Antibody swaps against ribosomal protein uL23

The target is large ribosomal subunit protein uL23 from Mycoplasmatota: MAKVVDAKYYDLLRTPIITENSMQLVESANRYTFKVPKTANKVEIKKAVEAVFGVEVIKVNTITVLPKYKKVGKYAGLKPGYKKAIVQLKEGQKIPAFAV

The starting antibody Fv, numbered sequentially along each of its heavy and light chains: VH: QVQLQQSDAELVKPGASVKISCKASGYDLDILPIHWVKQKPEQGLEWIGYIILWNGVTKYNEKFKGKATLTADKSSSTAYMQLNSLTSEDSAVYFCKMGFAGYWGQGTTLTVSS VL: DIVMTQSQKFMSTSLGNRVSVTCKASQNVSKLVAWFQQKPGQSPKTLIYSVDDLASGVPDRFTGSGSGTDFTLTINNVQSEDLAEYFCQQNLNFRWTFGGGTKLEIK

In silico complex, binder last:
């Protein structure tokens, strides 16, 4: 019934995180980093990556990034938190956009 | 909701070129390949290649190198496929698809008529 | 290229029956297999992905099984709307190949 929701999986994978460190994880460990909703769990993230890209996920780690106090000029506010997902693919599988 | 909208059917003469579009909407993840597939009656489905909107990277089926050219306009979330030097063998329905479990475009019928 | 072979091009069955469509890959494609349904004049519709995961909006009378090189799409309690052609597809290295298709007729 609700165990496969294609639109949900596409919405769950919001933004790839592409930095020098995350790209090194792609190269060295076949691990891909995404920004996901704070409410997402590892099972949902695994299913989303597998449904969207058609790859096999063997490991998911999540890191909660807490809101940070930020000052912009004379105004101050909280930079909203988010959740990182670090997704490791089965040996030999890659997501092509990351393989520069 | 993910939606792929393809351009309208084309009727063209042999030797001409055509450019078919595939506009993606309802989806932000532009690192996902947009694939192109050819279908002729009774010949099944043939994969042409893909393009990634984010960086324009392509991969082609060797059969279609020189026949098909894939391009993208990231700002409009649109992928394009140009088919060159058309012959009757290019008459087919062409589909775009995004995502493994994703949605297929509605198809674009190309008729090459002498 | 990885060849996907659907050995039966045509199958015939009756309403309410169980039917299985098979697909064999020329090499190990792991679980990176999807099944599509296509009716005349329509675009393909994804039924199953990753061998056995049901796509959104697809009835649970469709099931998938297999791994490596041998894959099966099973349709339980066949309905009249299941009159269609069924294709398998592999996604290894994002280089797609498709089975030749199996047309299902309902007596």
């Amino acid at each position: 019934m609700a165990k496969v929701v294609d639109a949900k999986y596409y919405d769950l994978l919001r933004t790839p995180i592409i930095t020098e460190n995350s790209m090194q994880l792609v190269e060295s460990a076949n691990r891909y980093t995404f920004k996901v909703p704070k409410t997402a769990n590892k099972v949902e993230i695994k299913k989303a990556v597998e449904a969207v890209f058609g790859v096999e996920v063997i490991k998911v780690n999540t890191i909660t990034v807490l809101p940070k106090y930020k000052k912009v000029g004379k105004y101050a506010g909280l930079k909203p938190g988010y959740k990182k997902a670090i997704v490791q693919l089965k040996e030999g599988q890659k997501i092509p956009a990351f393989a520069v | 909701q993910v939606q792929l909208q393809q351009s309208d059917a084309e009727l063209v003469k042999p030797g001409a070129s055509v450019k078919i579009s595939c506009k993606a909407s309802g989806y932000d993840l532009d690192i996902l390949p947009i694939h192109w597939v050819k279908q002729k009656p009774e010949q099944g489905l043939e994969w042409i290649g893909y393009i990634i909107l984010w960086n324009g990277v392509t991969k082609y089926n060797e059969k279609f190198k020189g026949k098909a050219t894939l391009t993208a306009d990231k700002s409009s979330s649109t992928a394009y496929m140009q088919l060159n030097s058309l012959t009757s063998e290019d008459s087919a329905v062409y589909f775009c698809k995004m995502g493994f479990a994703g949605y297929w475009g509605q198809g674009t019928t190309l008729t090459v008529s002498s | 290229d990885i060849v996907m072979t659907q050995s039966q091009k045509f199958m015939s069955t009756s309403l309410g029956n169980r039917v299985s469509v098979t697909c064999k890959a020329s090499q190990n494609v792991s679980k990176l297999v999807a099944w599509f349904q296509q009716k005349p004049g329509q675009s393909p519709k994804t039924l199953i992905y990753s061998v056995d995961d049901l796509a959104s909006g697809v009835p649970d009378r469709f099931t998938g099984s297999g791994s490596g090189t041998d894959f099966t799409l099973t349709i339980n309690n066949v309905q009249s709307e299941d009159l269609a052609e069924y294709f398998c597809q592999q996604n290894l290295n994002f280089r797609w190949t498709f089975g030749g298709g199996t047309k299902l007729e309902i007596k």

All structures and binding outcomes here are computed predictions, with no experimental measurement behind them.

What happens when the starting design takes light Y49D and light D53Q?

Prediction: Predicted affinity decreases sharply, and no reliable pose emerges. Light Y49 originally rests against target A51, while light D53 sits near the like-charged target E50. Glutamine should ease that repulsion, but aspartate at 49 may reintroduce it while giving up an aromatic contact. The starting design stays.

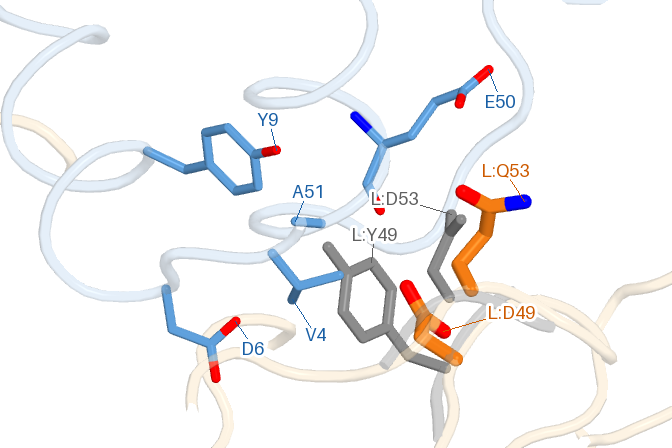
Light Y49D and D53Q overlaid on the earlier pose near target E50 and A51, with old side chains gray, new ones orange and target residues blue. The close-ups each come from a single predicted structure, whose polar contacts are dashed; the description keeps to bonds found in a majority of the models.

How does the starting design fare with heavy A101S and light K31L?

Prediction: It scores far below the original and cannot be placed with confidence. Before the swaps, heavy A101 nestles against target A51 and shares a backbone hydrogen bond with it, and light K31 grazes target E56. A hydroxyl may suit the first, nonpolar contact poorly, and leucine removes a positive charge near an acid.

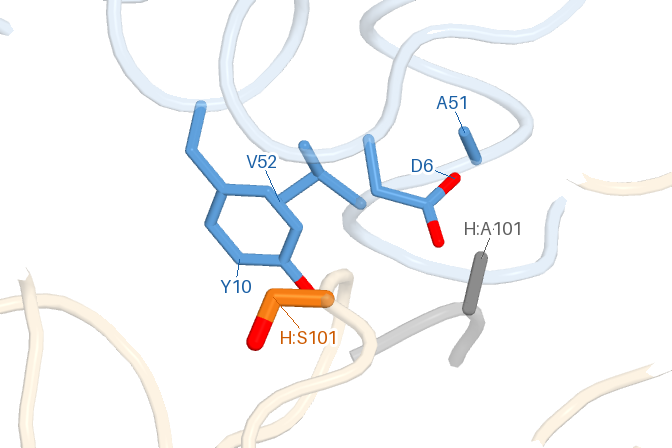
Heavy A101S overlaid on the earlier pose, with target Y10, A51 and V52.

What about heavy F100A with light S50G?

Prediction: This design is predicted to bind more tightly. Heavy F100 lies against target G54 and hydrogen-bonds to V52, backbone to backbone; alanine gives up the G54 contact but bonds to both A51 and V52. Light G50 loses serine's faint touch on target E50, and light L54 leaves target V4. Smaller side chains may let the heavy CDR-H3 backbone settle against the target. Both swaps carry forward in the best design so far.

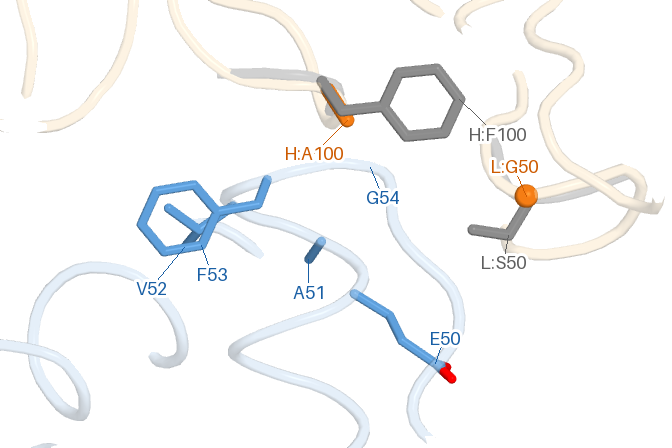
Heavy F100A and light S50G beside target E50, A51, V52 and G54.

What follows from adding heavy P33L and light N91I?

Prediction: A large predicted loss follows, with no dependable pose. Heavy P33 only brushes target P96, though its ring may help shape the loop. Light N91 hydrogen-bonds to the backbone of target G54, which an isoleucine side chain cannot do. Neither swap is kept.

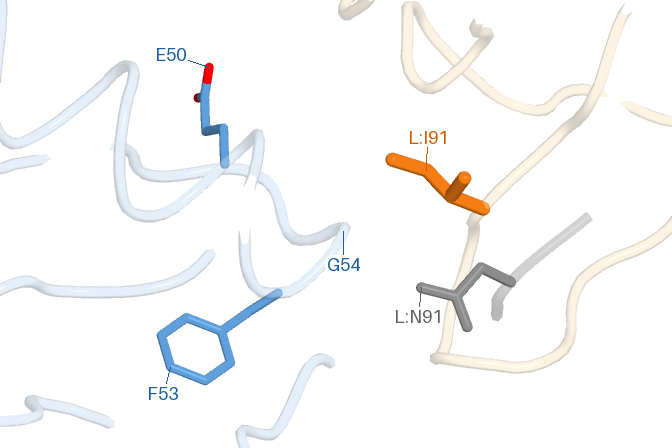
Light N91I with target E50, F53 and G54.

Where do light K31R and light F94N leave the design?

Prediction: It underperforms the best design so far in silico. Light F94 covers target F53, V55 and P96, whereas asparagine keeps only F53, adding a hydrogen bond to its backbone. Light R31 loses lysine's contact with target E56. The pose shifts: heavy W54 and N55 find backbone hydrogen bonds around target A97, but heavy I31 leaves A97 and F98. The new polar bonds apparently do not repay the lost nonpolar contact.

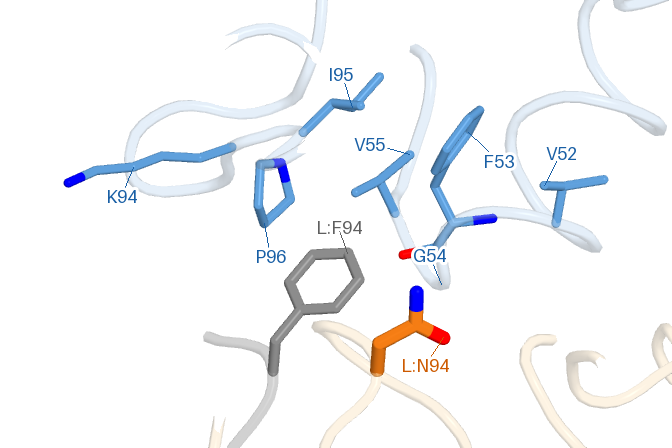
Light F94N among target F53, V55 and P96.

How does a design with heavy I34L and heavy W54L compare?

Prediction: Predicted affinity increases. Heavy 34 has no lasting target contact as either residue, and leucine at heavy 54 gives up tryptophan's contact with target I18. Elsewhere, light Y49 gains target E50 and heavy L29 loses target F53. These contacts do not readily explain the gain. With both swaps, this becomes the best design so far.

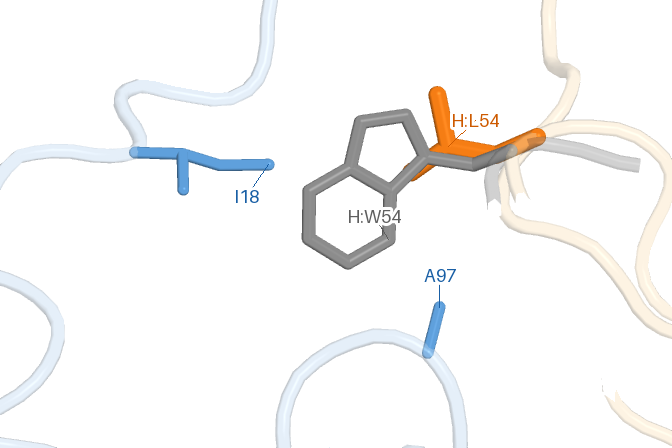
Heavy W54L near target I18 and A97.

What if light K31R is paired with light F94Y?

Prediction: The design scores about level with the best design so far, which stays. Light R31 touches target E56 as lysine does. Tyrosine at light 94 trades phenylalanine's nonpolar contacts with target F53 and V55 for hydrogen bonds to the backbones of F53 and K94, while still lying against P96. Retaining an aromatic ring may make that an even exchange.

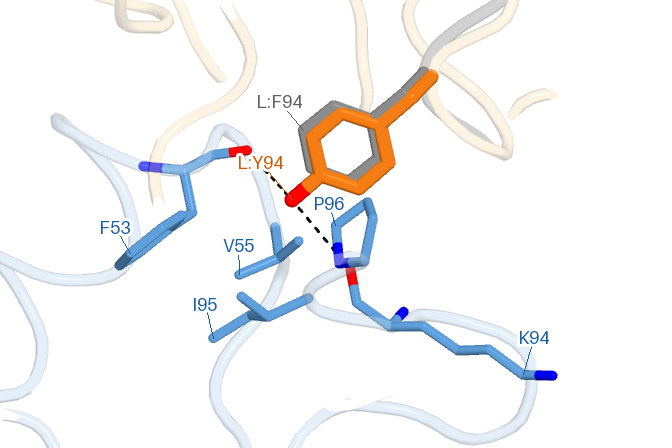
Light F94Y with target F53, V55, K94 and P96.

What do heavy I31W and light S56K do?

Prediction: The design is predicted to bind much more weakly. Heavy I31 fits among target P16, F34, F53, A97 and F98. Tryptophan keeps P16 and F53 and reaches L13 but loses the rest, suggesting it is too bulky for this hydrophobic pocket. Light K56 meets target V4 in place of serine's hydrogen bond to the K3 backbone, and light Y49 leaves target E50.

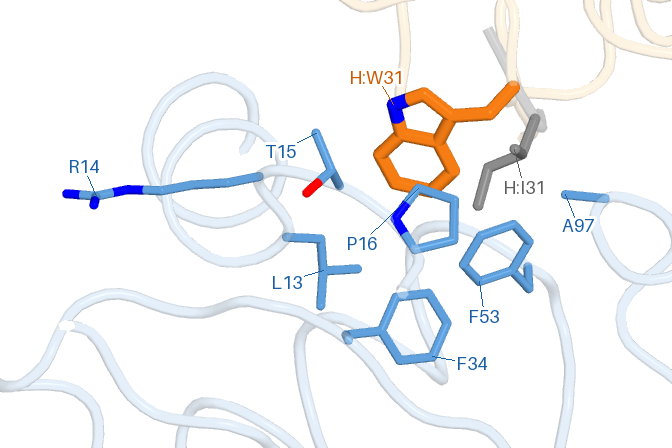
Heavy I31W among target L13, P16, F34, F53 and A97.

What comes of light L32E together with light Y49N?

Prediction: Predicted affinity falls steeply, and the pose becomes uncertain. In the best design so far, light L32 leans on target V55, E56 and Q93, and light Y49 on target E50 and A51. Glutamate would put a negative charge beside E56, and asparagine offers far less surface than tyrosine, so either swap could be responsible.

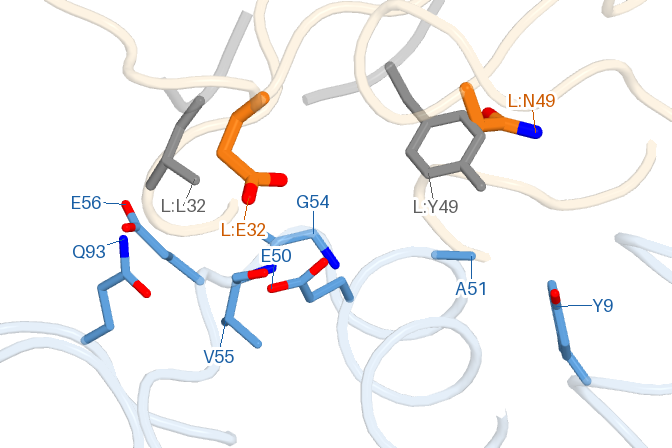
Light L32E and Y49N with target E50, A51, V55, E56 and Q93.

How do heavy D28E and light S30K fare?

Prediction: They score far below the best design so far, without a trustworthy pose. Heavy D28 forms a salt bridge with target R14; glutamate preserves the charge but changes the reach. Light S30 hydrogen-bonds to target E56 and K90, where a long lysine might fit poorly and be repelled by K90.

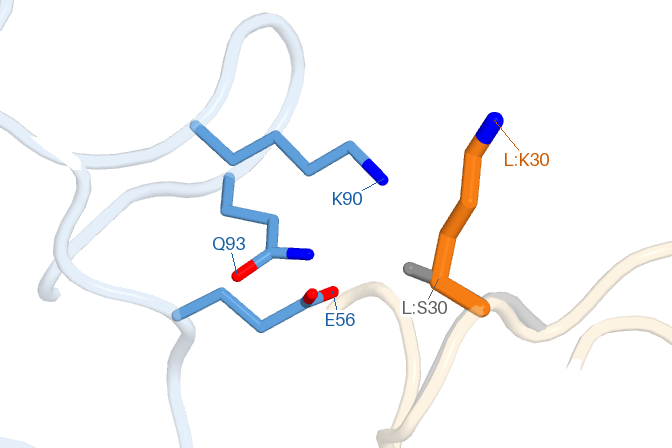
Light S30K overlaid on the earlier pose, beside target E56, K90 and Q93.

What is the effect of heavy I31L and heavy Y103E?

Prediction: The result is a predicted loss. Leucine at heavy 31 retains target P16, A97 and F98 but misses F34 and F53, so isoleucine's branching seems to fit the pocket better. Heavy E103 loses tyrosine's marginal contact with target D6 and may bring an unfavorable charge near it.

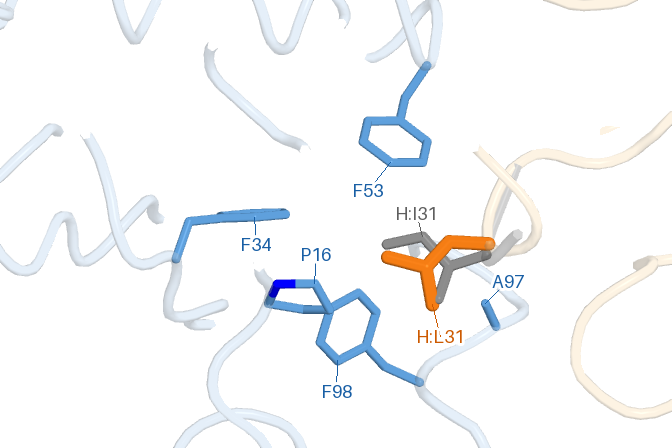
Heavy I31L among target P16, F34, F53, A97 and F98.

What happens when light N91H accompanies light F94Y?

Prediction: The design underperforms by a wide margin in silico. Light H91 keeps the hydrogen bond to the target G54 backbone and also presses against that residue. Light Y94 again bonds to the backbones of target F53 and K94. However, heavy A100 and A101 lose their backbone bonds to the target's A51–V52 stretch. Since light F94Y is tolerated alongside K31R, the bulkier histidine is the likelier cause.

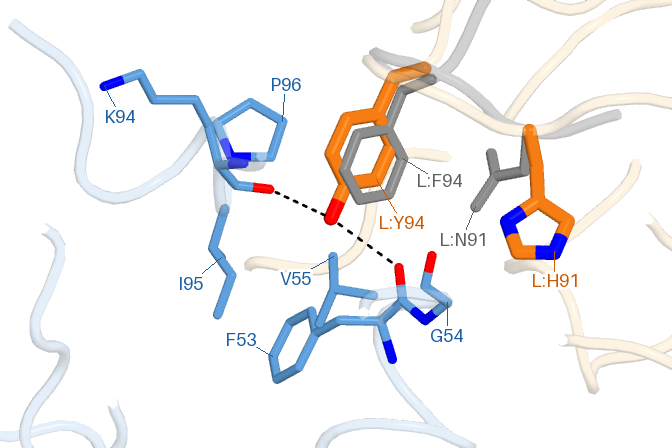
Light N91H and F94Y with target F53, G54, K94 and P96.

How does the design respond to heavy G99F and light F94Q?

Prediction: Predicted affinity decreases greatly. Heavy G99 only skims target Y10, A51 and V52, while phenylalanine presses against Y9, Y10 and V52. Light Q94 bonds to the target F53 backbone but abandons V55 and P96. The pose moves, and despite some new contacts, heavy I31 and L32 lose target F53 and heavy A100 loses its bond to A51. Both crowding at heavy 99 and the missing ring at light 94 are plausible causes.

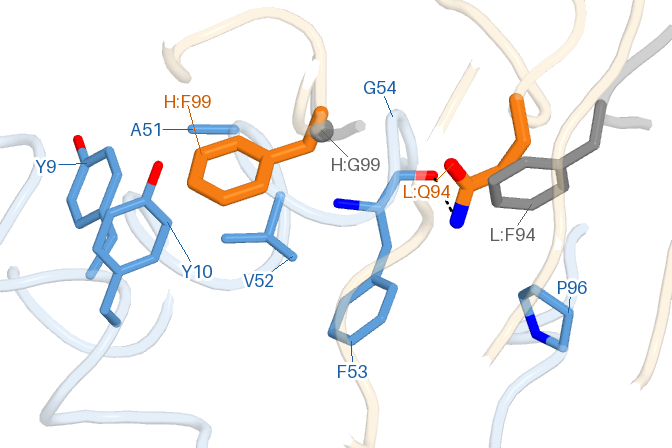
Heavy G99F and light F94Q with target Y9, Y10, V52, F53 and P96.

What about heavy L32V with light K31R?

Prediction: Predicted affinity is essentially unchanged. Valine at heavy 32 meets target Y10, V52 and F53 just as leucine does, and light R31 maintains the contact with target E56. Both swaps conserve side-chain character, which probably explains the tolerance. The best design so far stays as it is.

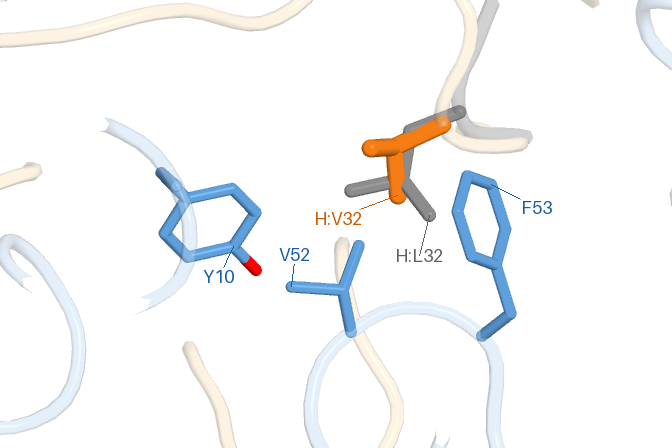
Heavy L32V against target Y10, V52 and F53.

Where does a design with heavy Y50F and light S30Y land?

Prediction: It scores well below the best design so far, a large loss. Heavy F50 preserves tyrosine's contact with target P96. Light Y30 lies against target K90 but forfeits serine's hydrogen bonds to E56 and K90, and light Y49 slips off target E50. The lost bonds point toward light 30, although neither swap is tested alone.

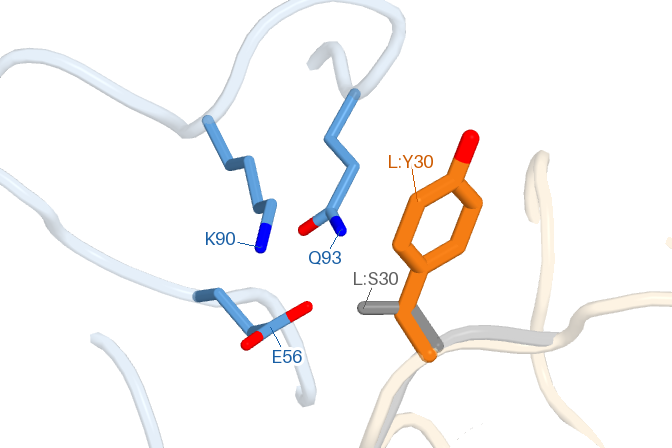
Light S30Y beside target E56, K90 and Q93.

What results from heavy D28E and light F94L?

Prediction: This design is predicted to bind more weakly. Heavy E28 fails to keep the salt bridge with target R14, and light L94 holds target F53 and P96 but not V55. In a shifted pose, heavy N55 gains bonds to the target P96 and A97 backbones, while heavy A100 loses its bonds to A51 and V52. The pose moves with asparagine, glutamine and leucine at light 94, suggesting that an aromatic ring helps hold it.

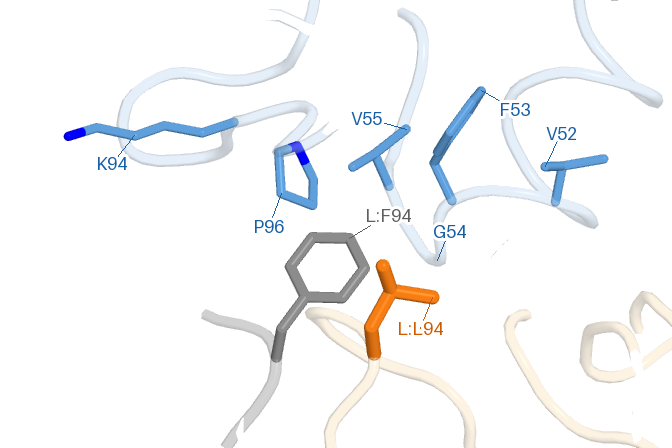
Light F94L with target F53, V55 and P96.

How do heavy Y103R and light S56T compare with the best design so far?

Prediction: They perform about equally in silico and are not adopted. Heavy R103 makes no consistent contact, where tyrosine just reaches target D6. Light T56 exchanges serine's bond to the target K3 backbone for a bond to D6 and a contact with A2. This edge of the interface appears to accept more than one arrangement.

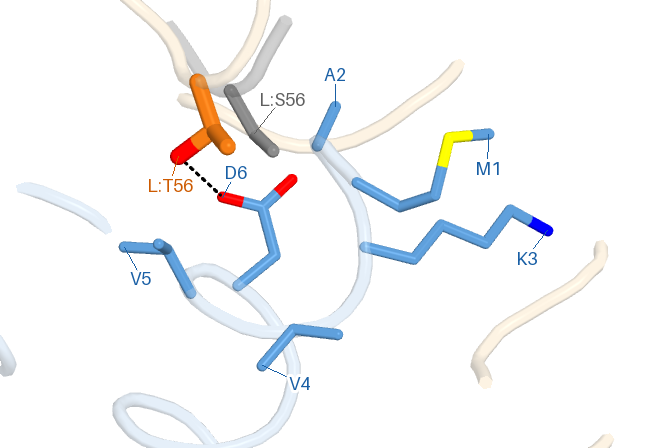
Light S56T near target A2, K3 and D6.

What if light S56T comes with heavy L29M?

Prediction: Predicted affinity decreases. Heavy L29 touches target Y10 and L13, but methionine keeps only Y10. Light T56 now rests against target V5 without the K3 bond, and light Y49 loses target E50. Because light S56T is tolerated in the previous design, the loss of leucine's branched shape is the stronger suspect.

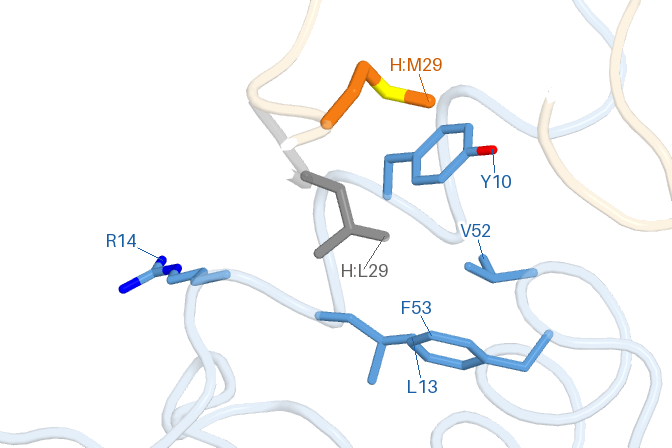
Heavy L29M with target Y10 and L13.

The best design overall carries heavy I34L, W54L and F100A with light S50G, and it outperforms the start in silico with a confidently modelled interface: VH: QVQLQQSDAELVKPGASVKISCKASGYDLDILPLHWVKQKPEQGLEWIGYIILLNGVTKYNEKFKGKATLTADKSSSTAYMQLNSLTSEDSAVYFCKMGAAGYWGQGTTLTVSS VL: DIVMTQSQKFMSTSLGNRVSVTCKASQNVSKLVAWFQQKPGQSPKTLIYGVDDLASGVPDRFTGSGSGTDFTLTINNVQSEDLAEYFCQQNLNFRWTFGGGTKLEIK

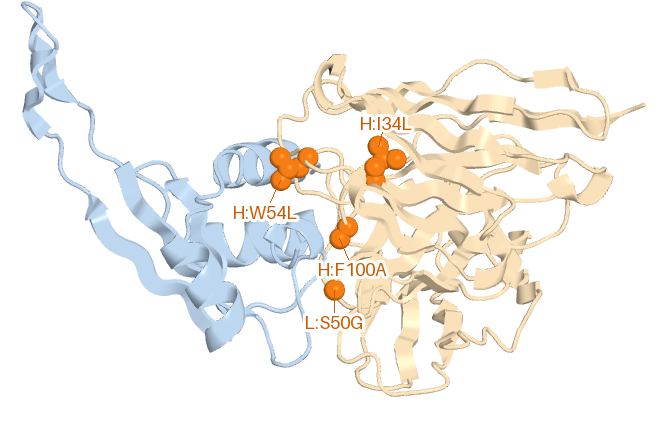
The final complex, with the target pale blue, the binder pale orange and side chains that differ from the start as orange spheres.

What does this target want from a binder?

Every swap is tested with a partner, so individual preferences remain inferences. The predictions favor branched hydrophobic residues in CDR-H1: leucine at heavy 29 against target Y10 and L13, isoleucine at heavy 31 in the pocket of P16, F34, F53, A97 and F98, and leucine or valine at heavy 32. They favor small residues at heavy 99 to 101, where the backbone bonds to target A51 and V52, and an aromatic ring at light 94 against target P96. Light Y49 and L32 supply further surface along the target's E50–E56 stretch.

Among polar contacts, the predictions favor short side chains: heavy D28 for target R14, light S30 for target E56 and K90, and light N91 for the target G54 backbone. Light 31 accepts lysine or arginine, and light 56 serine or threonine. The changes to avoid are extra bulk at heavy 31 or 99 and light 30 or 91, acids near target E50 or E56, and new hydrogen bonds that come at the expense of the modelled fit around target A51, V52 and F53.